# Designing a minibinder against a ribosomal S24/S35 domain protein

The target is the ribosomal protein S24/S35 mitochondrial conserved domain-containing protein from Allomyces macrogynus.

Target sequence: MTRINVFRNLKSTLTVVTRSNSIRAKEMQTLPLNLRPPTFRPDHWTKVLSLTGFSTDEHADRALGKIKAYDLPIPRDHRAKGYDPVKGKILAVAKALDEVKARGARLPPLTAQWERLDLKDVVKDQQMLWPAEVTHQVIPTKTPSYVKRIDEAWGEKAMTPASQ

Starting binder: MTAEELEREIAEYRRARREMIDLLFSLDDALDEGYRELMRRFAAGDDEGADALERELFRRQRAFEELNRTSRRFFERRAAELARERRALQ

The two are predicted to dock like this:
Amino acid sequence: MTRINVFRNLKSTLTVVTRSNSIRAKEMQTLPLNLRPPTFRPDHWTKVLSLTGFSTDEHADRALGKIKAYDLPIPRDHRAKGYDPVKGKILAVAKALDEVKARGARLPPLTAQWERLDLKDVVKDQQMLWPAEVTHQVIPTKTPSYVKRIDEAWGEKAMTPASQ
Amino acid sequence: MTAEELEREIAEYRRARREMIDLLFSLDDALDEGYRELMRRFAAGDDEGADALERELFRRQRAFEELNRTSRRFFERRAAELARERRALQ
Repeated sequence: MTRINVFRNLKSTLTVVTRSNSIRAKEMQTLPLNLRPPTFRPDHWTKVLSLTGFSTDEHADRALGKIKAYDLPIPRDHRAKGYDPVKGKILAVAKALDEVKARGARLPPLTAQWERLDLKDVVKDQQMLWPAEVTHQVIPTKTPSYVKRIDEAWGEKAMTPASQ
Repeated sequence: MTAEELEREIAEYRRARREMIDLLFSLDDALDEGYRELMRRFAAGDDEGADALERELFRRQRAFEELNRTSRRFFERRAAELARERRALQ
């Protein structure tokens, strides 16, 4: 399947860009050792952006490589003020797509599906626009994001008597 | 239903809920251990074994999530039923 996904960690600032439809444990090896989460759990990650419509795997791989080239460098102090890897990856995607067009290649019709639609407007902060070939929409299926997995209260409040 | 019967039903609901929650915590712990093993296999270069383990863990993850969701729904429904019965006795 010809796609590129950006995932964010729900508990940290970590982000990953990958061709995989689901976050994979092997992607943790692409992170600096000091930033690598102590455990991998797929339910600790959610999609920020899914970009589909690439005509070939080679086209998607080239786009991924350029996204990584435009991505923010990882700071020595990952808690540094102003470090926003989600915004950085979104800008990197936009820059990568602009470069593909600038080299004379036609972009195929692409679909960008967003966690929240306002995320597409991040590019305006840098006076950028998405290529016209990109259709923007919200992720159509509500895949549960990280939710408290075990709710020990399960209706107990409904059984609590009114004040006596 | 009598007030005594209702109190027995509430106590059984609480017992069953506690047992299910304990099971879910146990399954979650097993998933954590599985994902730690998965990370070890990737670190050791066992990509084929790691890929197979990951597919199994993702299947178990989905089953765990379904069990959690359906159990929560069942106990919430049961609590609402028992609350209605309690109000009817007043």

All structures and binding outcomes here come from computation, not experiment.

## 1. D51A

Binder Asp51, on helix 2, forms a salt bridge with target Arg24. What happens when alanine removes the charge?

Result: The substitution is predicted to be neutral, so the starting binder remains the working design. Ala51 makes no lasting contact, but binder Phe58 now lies against target Arg24, and binder Phe25 and Asp29 engage target Arg149. These gains may offset the lost bridge.

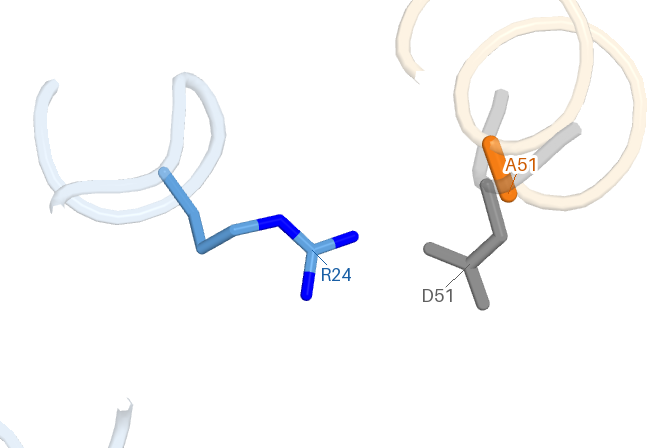
D51A beside target Arg24, with the old side chain gray, the new one orange and the target residue blue. Only one of the repeated predictions is pictured each time, with dashes for its possible hydrogen bonds; the text counts only contacts that most of the models share.

## 2. F42R

On helix 1, binder Phe42 rests against target Ala25 and Lys26 and makes a backbone hydrogen bond to Gln29. How does arginine fare here?

Result: Computed binding goes down, and the substitution is dropped. Arg42 finds no steady partner, the binder shifts, and its Tyr35, Leu38 and Met39 lose some packing. A positive charge may be unwelcome beside target Lys26.

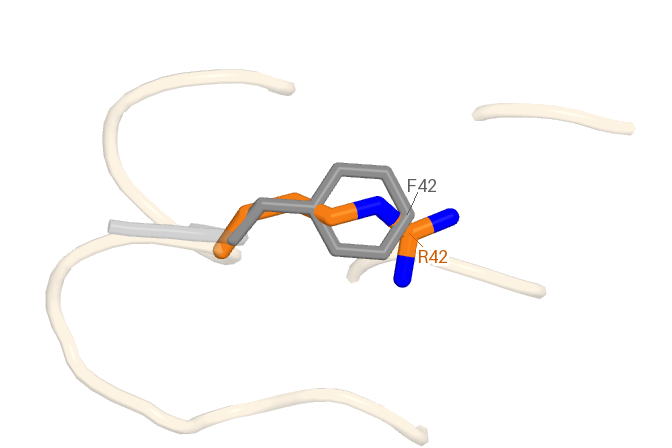
F42R, with the old binder overlaid on the new pose and no target residue near enough to draw.

## 3. E54Q+N68D

On helix 2, binder Glu54 lies against target Arg24, forms a salt bridge with it and hydrogen-bonds to the Ala25 backbone. Binder Asn68 bonds to the backbone of target Arg149. What follows from removing one negative charge and adding another?

Result: The design ranks far worse and is set aside. It cannot be placed reliably on the target, so its contacts are unknown. Losing the Glu54 charge is a plausible cause, but Asp68 could also contribute.

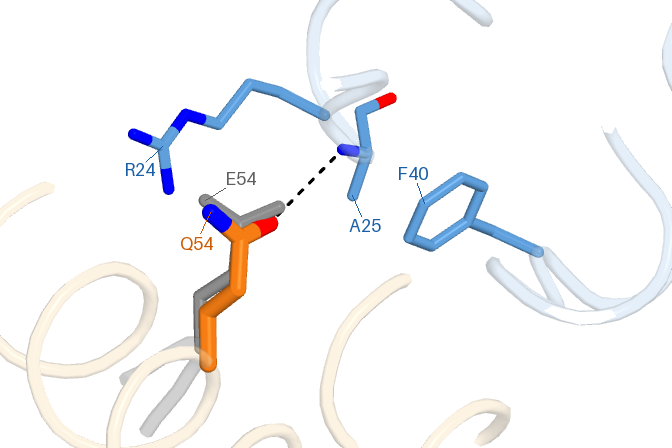
E54Q with target Arg24, Ala25 and Phe40.

## 4. R17K+L31G

On helix 1, binder Arg17 leans on target Trp154 and pairs with Glu156, while binder Leu31 only grazes target Arg41. What do lysine and glycine do in their places?

Result: This is a much poorer predicted binder, with no dependable binding arrangement, and it is not kept. Glycine may destabilize the helix, and lysine lacks arginine's flat guanidinium group. Either could be responsible.

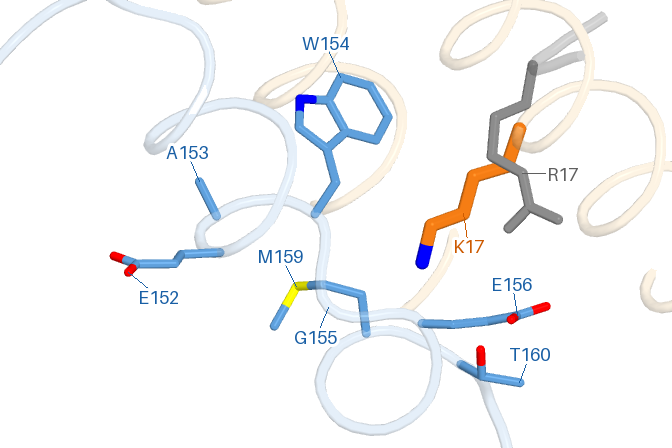
R17K with nearby target residues, including Trp154, Glu156 and Met159.

## 5. L24I+E54A

Binder Leu24, on helix 1, contacts target Ile150 and Trp154, and binder Glu54 holds target Arg24 and Ala25. How does the design respond to isoleucine and alanine?

Result: Computed binding goes down sharply, and the working design stands. The model settles on no clear placement. Alanine can make neither of the glutamate's polar interactions, which again suggests Glu54 matters, although isoleucine's different branching could also disturb packing.

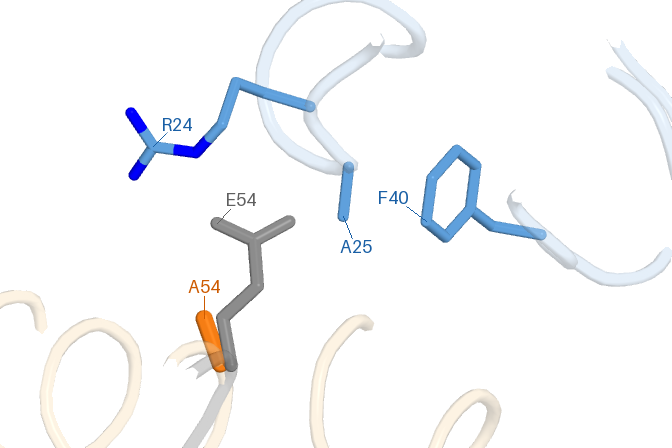
E54A laid onto the earlier design's pose, with target Arg24, Ala25 and Phe40.

## 6. F42S

The ring of binder Phe42 covers target Ala25 and Lys26. What is the effect of a small, polar serine?

Result: The design ranks about the same and is not adopted. Ser42 just brushes target Ala25, Lys26 and Gln29, while binder Leu24 and Phe58 lose contact with target Ile150 and Phe40, respectively. The ring appears dispensable, so arginine's penalty probably reflects its own charge or length.

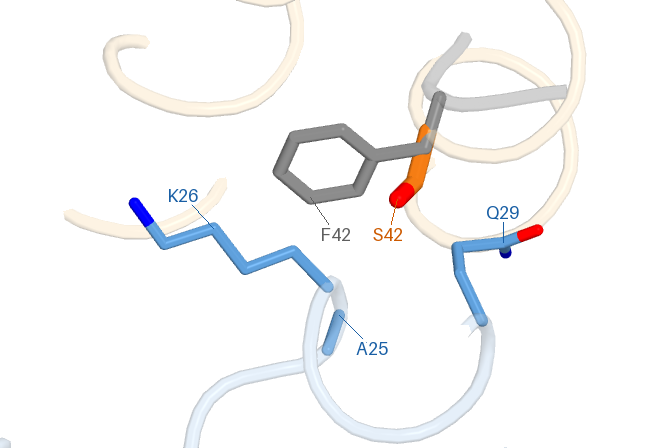
F42S with target Ala25, Lys26 and Gln29.

## 7. Y35F+Q61N

Binder Tyr35, on helix 1, sits against target Phe40, Arg41 and Pro42. Binder Gln61, on helix 2, hydrogen-bonds to that arginine and touches the proline. What comes of removing the hydroxyl and shortening the amide side chain?

Result: Computed binding holds steady, and the pair is not carried forward. Phe35 and Asn61 preserve the old contacts, which probably explains the tolerance. Binder Leu31 also gains contact with target Arg41, as do binder Asp32 and Met39 with target Thr39.

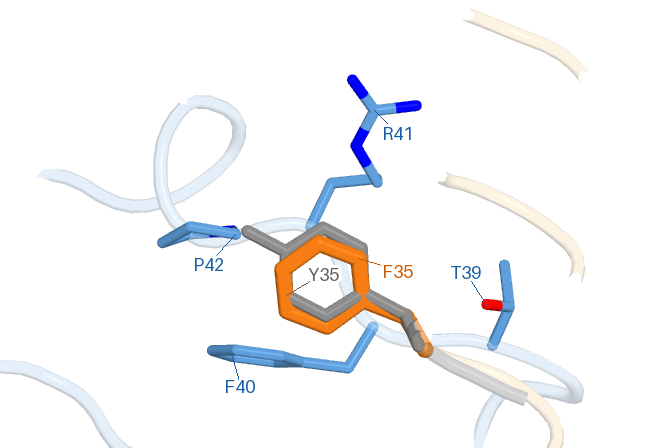
Y35F with target Thr39, Phe40, Arg41 and Pro42.

## 8. Y35I+E76Y

Binder Tyr35 faces the target loop from Phe40 to Pro42, whereas binder Glu76, on helix 2, has no regular target partner. What if they become isoleucine and tyrosine?

Result: The pair is predicted to be strongly deleterious and is discarded. No trustworthy complex emerges. A beta-branched isoleucine may cover the loop less well than an aromatic ring, though an effect of Tyr76 cannot be excluded.

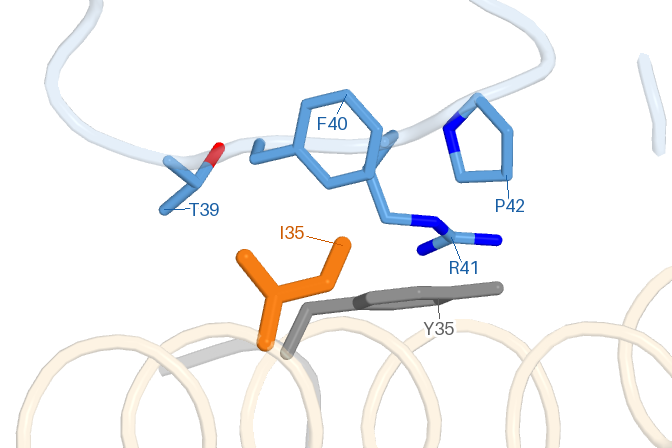
Y35I laid onto the earlier design's pose, with target Thr39 through Pro42.

## 9. E65D+R86K

On helix 2, binder Glu65 lies near the like-charged target Asp43, and binder Arg86 skims target Pro161. Do shorter side chains of the same charges make a difference?

Result: The ranking is essentially unchanged, and the working design stays. Neither new residue holds a target contact. Binder Phe25 gains packing with target Arg149, and binder Arg72 a salt bridge with target Asp151, without net predicted benefit.

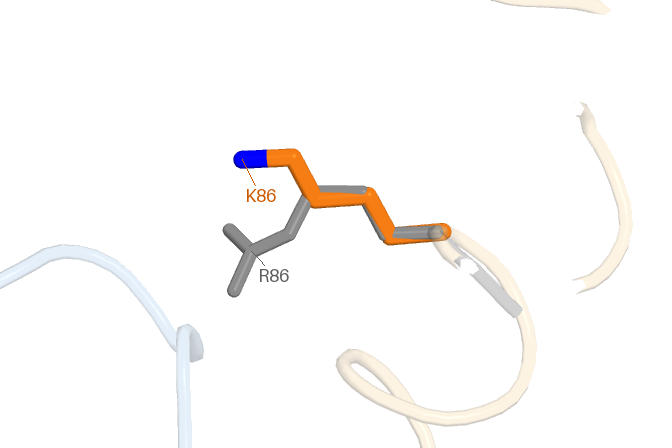
R86K, with the old binder overlaid on the new pose and no target residue within drawing range.

## 10. D28Q+L31E

Binder Asp28, on helix 1, forms salt bridges with target Arg41 and Arg149, and binder Leu31 lightly touches the first of these. What happens when the negative charge moves one helical turn along?

Result: The design ranks far worse and is dropped. Its position on the target is uncertain. The lost bridges, glutamine's extra length or a charge replacing hydrophobic Leu31 could each play a part.

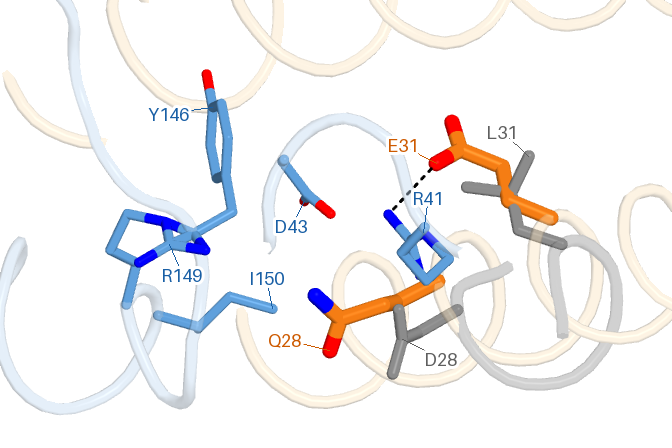
D28Q+L31E with target residues including Arg41, Asp43 and Arg149.

## 11. Y35K+N68L

Binder Tyr35 covers target Phe40, Arg41 and Pro42, and binder Asn68 hydrogen-bonds to the target Arg149 backbone. How do lysine and leucine compare?

Result: They give a far poorer predicted binder with no reliable placement, and neither is kept. Lysine would replace a ring with positive charge beside target Arg41, and leucine's side chain cannot hydrogen-bond. Both are possible causes.

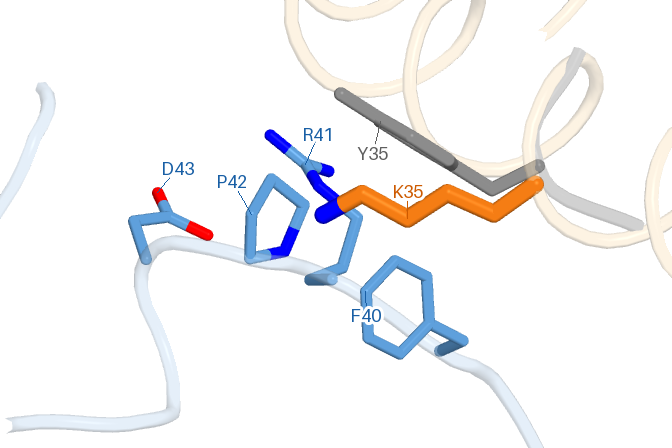
Y35K laid onto the earlier design's pose, with target Phe40 through Asp43.

## 12. F42L

Binder Phe42 meets a target helix at Ala25, Lys26 and Gln29. What does leucine do at this spot?

Result: Computed binding goes up, and F42L enters the working design. Leu42 still lies against target Ala25 and Lys26, although the backbone bond to Gln29 disappears and binder Phe58 leaves target Phe40. A compact hydrophobic side chain may fit better, but the contacts alone do not explain the gain.

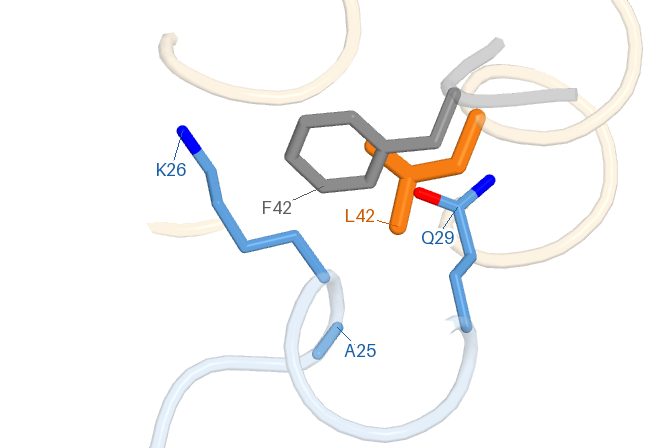
F42L with target Ala25, Lys26 and Gln29.

## 13. A83T

Binder Ala83, late in helix 2, has no consistent contact with the target. Does threonine change the prediction?

Result: The substitution is predicted to be neutral and is left out. Thr83 touches target Ala162 and hydrogen-bonds to its backbone, while binder Leu42 gains a backbone bond to target Gln29. Contacts so near the target's possibly mobile chain end may be worth little.

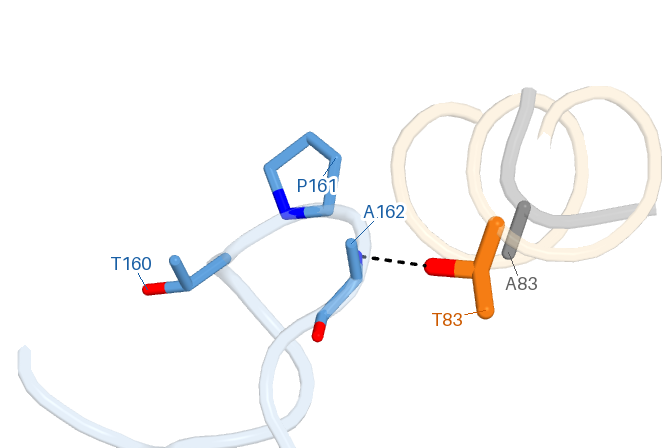
A83T with target Thr160, Pro161 and Ala162.

## 14. R72K

Binder Arg72, on helix 2, lies along target Ala153 and Trp154 in the working design. How does lysine perform?

Result: The design ranks about level, so arginine stays. Lys72 touches the same two residues, suggesting that either long side chain can supply this packing.

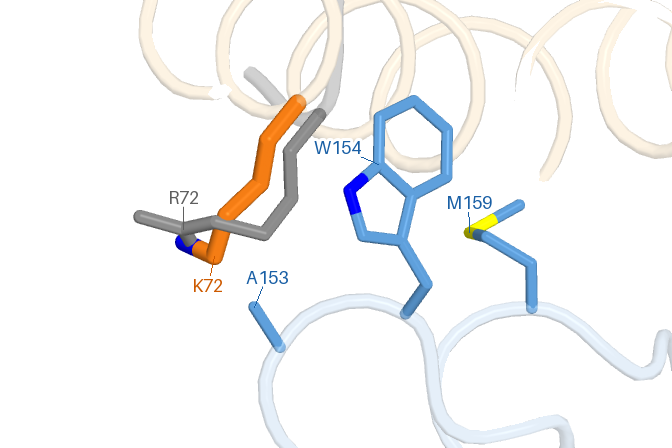
R72K with target Ala153, Trp154 and Met159.

## 15. A83Y

Binder Ala83 lacks a steady target partner. What happens with a much larger tyrosine?

Result: Computed binding is about the same, and alanine is retained. Tyr83 forms no lasting contact either, so this position probably lies outside the main interface.

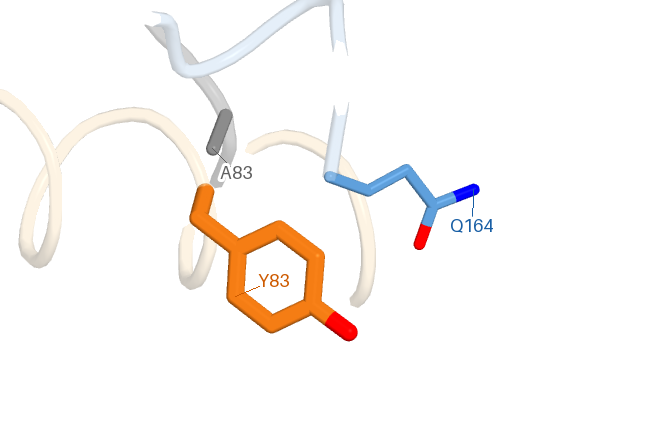
A83Y with target Gln164.

## 16. D28N+Q61L

In the working design, binder Asp28 forms a salt bridge with target Arg41, and binder Gln61 touches and hydrogen-bonds to target Asp43. What follows when one loses its charge and the other becomes nonpolar?

Result: The design is a better predicted binder, and both substitutions join F42L. Asn28 holds target Arg41 through a hydrogen bond, and Leu61 rests against target Pro42 and Asp43. Leucine may suit the proline ring while asparagine preserves aspartate's reach, but neither can be credited alone.

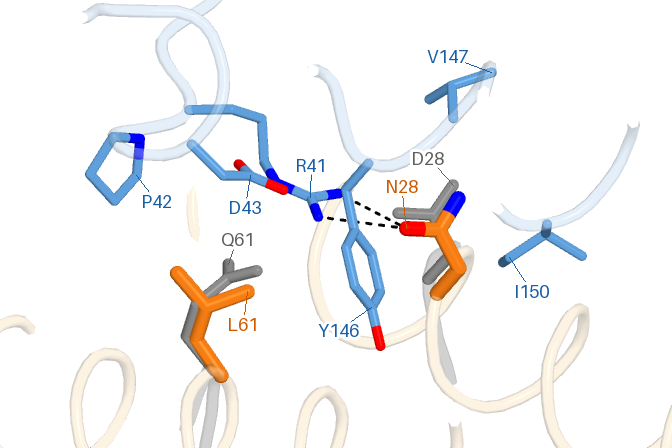
D28N+Q61L with target residues including Arg41, Pro42 and Asp43.

## 17. N68H

Binder Asn68 now hydrogen-bonds to target Trp154. What is the effect of histidine?

Result: It is predicted to be neutral and is not taken up. The binder shifts, His68 settles against target Ile150, and binder Arg17 loses touch with target Met159. The new packing may compensate for what is lost.

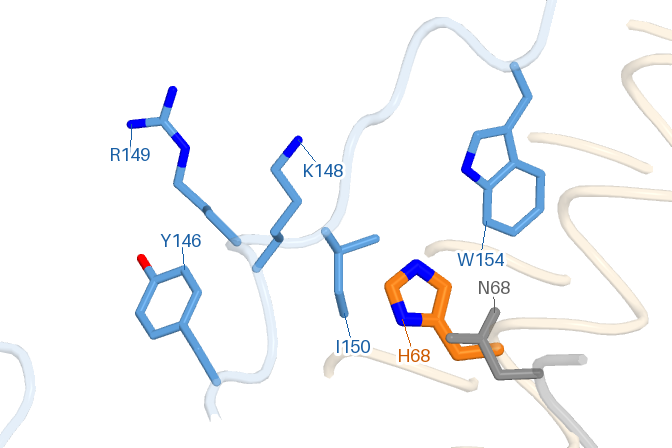
N68H with target residues including Arg149, Ile150 and Trp154.

## 18. E65H+A79E

On helix 2, binder Glu65 sits near the negative target Asp43, and binder Ala79 only just reaches target Met159. How do histidine and glutamate fare?

Result: The pair is predicted to be beneficial and enters the working design. His65 hydrogen-bonds to target Asp43 and lies against it and Pro144. Glu79 contacts target Met159 and bonds to its backbone. Binder Ile10 and Arg14 also engage that methionine, while binder Arg17 leaves it and bonds to the backbone of target Ala153, which binder Arg72 releases. Relief of charge repulsion and a closer hold on the methionine may both contribute.

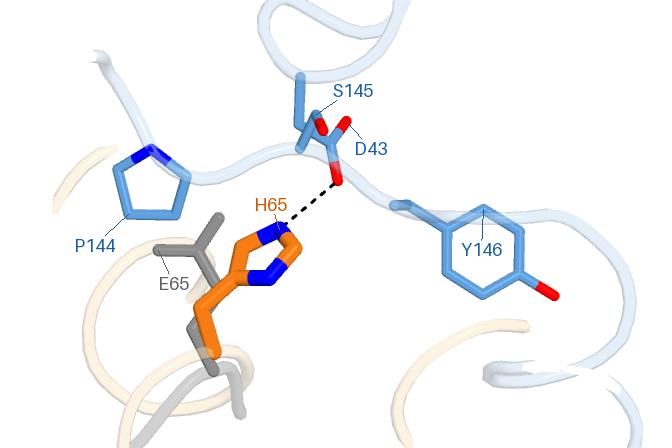
E65H with target Asp43, Pro144, Ser145 and Tyr146.

## What the predictions favor

The best design carries D28N+F42L+Q61L+E65H+A79E and ranks far better than the starting binder, with a confidently predicted interface.

Final sequence: MTAEELEREIAEYRRARREMIDLLFSLNDALDEGYRELMRRLAAGDDEGADALERELFRRLRAFHELNRTSRRFFERREAELARERRALQ

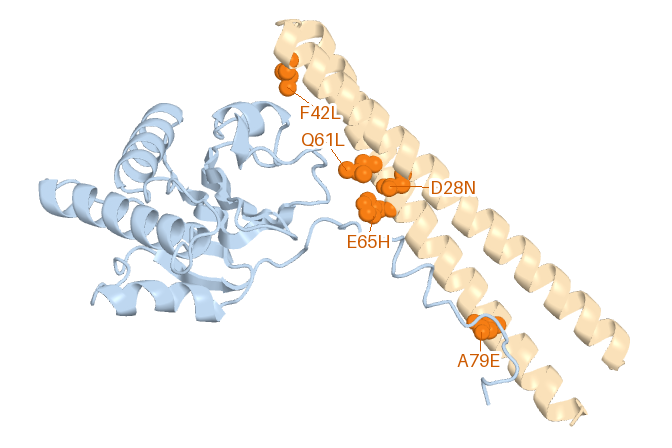
The whole final complex, with the target pale blue, the binder pale orange and side chains that differ from the start as orange spheres.

At target Arg24, Ala25 and Lys26, the predictions favor glutamate at binder position 54 and leucine at 42, supported by binder Leu38 and Met39. F42L is the only gain traced to a single substitution. Both designs lacking Glu54 rank far worse, though each carries a second change, whereas binder Asp51 is expendable.

At the target loop from Phe40 to Asp43, they favor an aromatic ring at binder position 35, with binder Asn28 and Asp32 as polar partners for target Arg41. Nonpolar Leu61 and hydrogen-bonding His65 complete this side of the binder, although both arrive in paired substitutions.

Around target Ile150 and Trp154, the modelled binder presents a largely hydrophobic surface of Met20, Ile21, Leu24, Phe25, Phe64 and Phe75, none tested alone. Binder Arg17, Asn68 and Arg72 flank it, with histidine tolerated at 68 and lysine at 72. Binder Ile10, Tyr13, Arg14, Glu79 and Leu82 gather around target Met159.

The predictions argue against arginine at binder position 42. On the weaker evidence of paired substitutions, they also disfavor removing the charge at 54, placing isoleucine or lysine at 35, and placing glycine or glutamate at 31.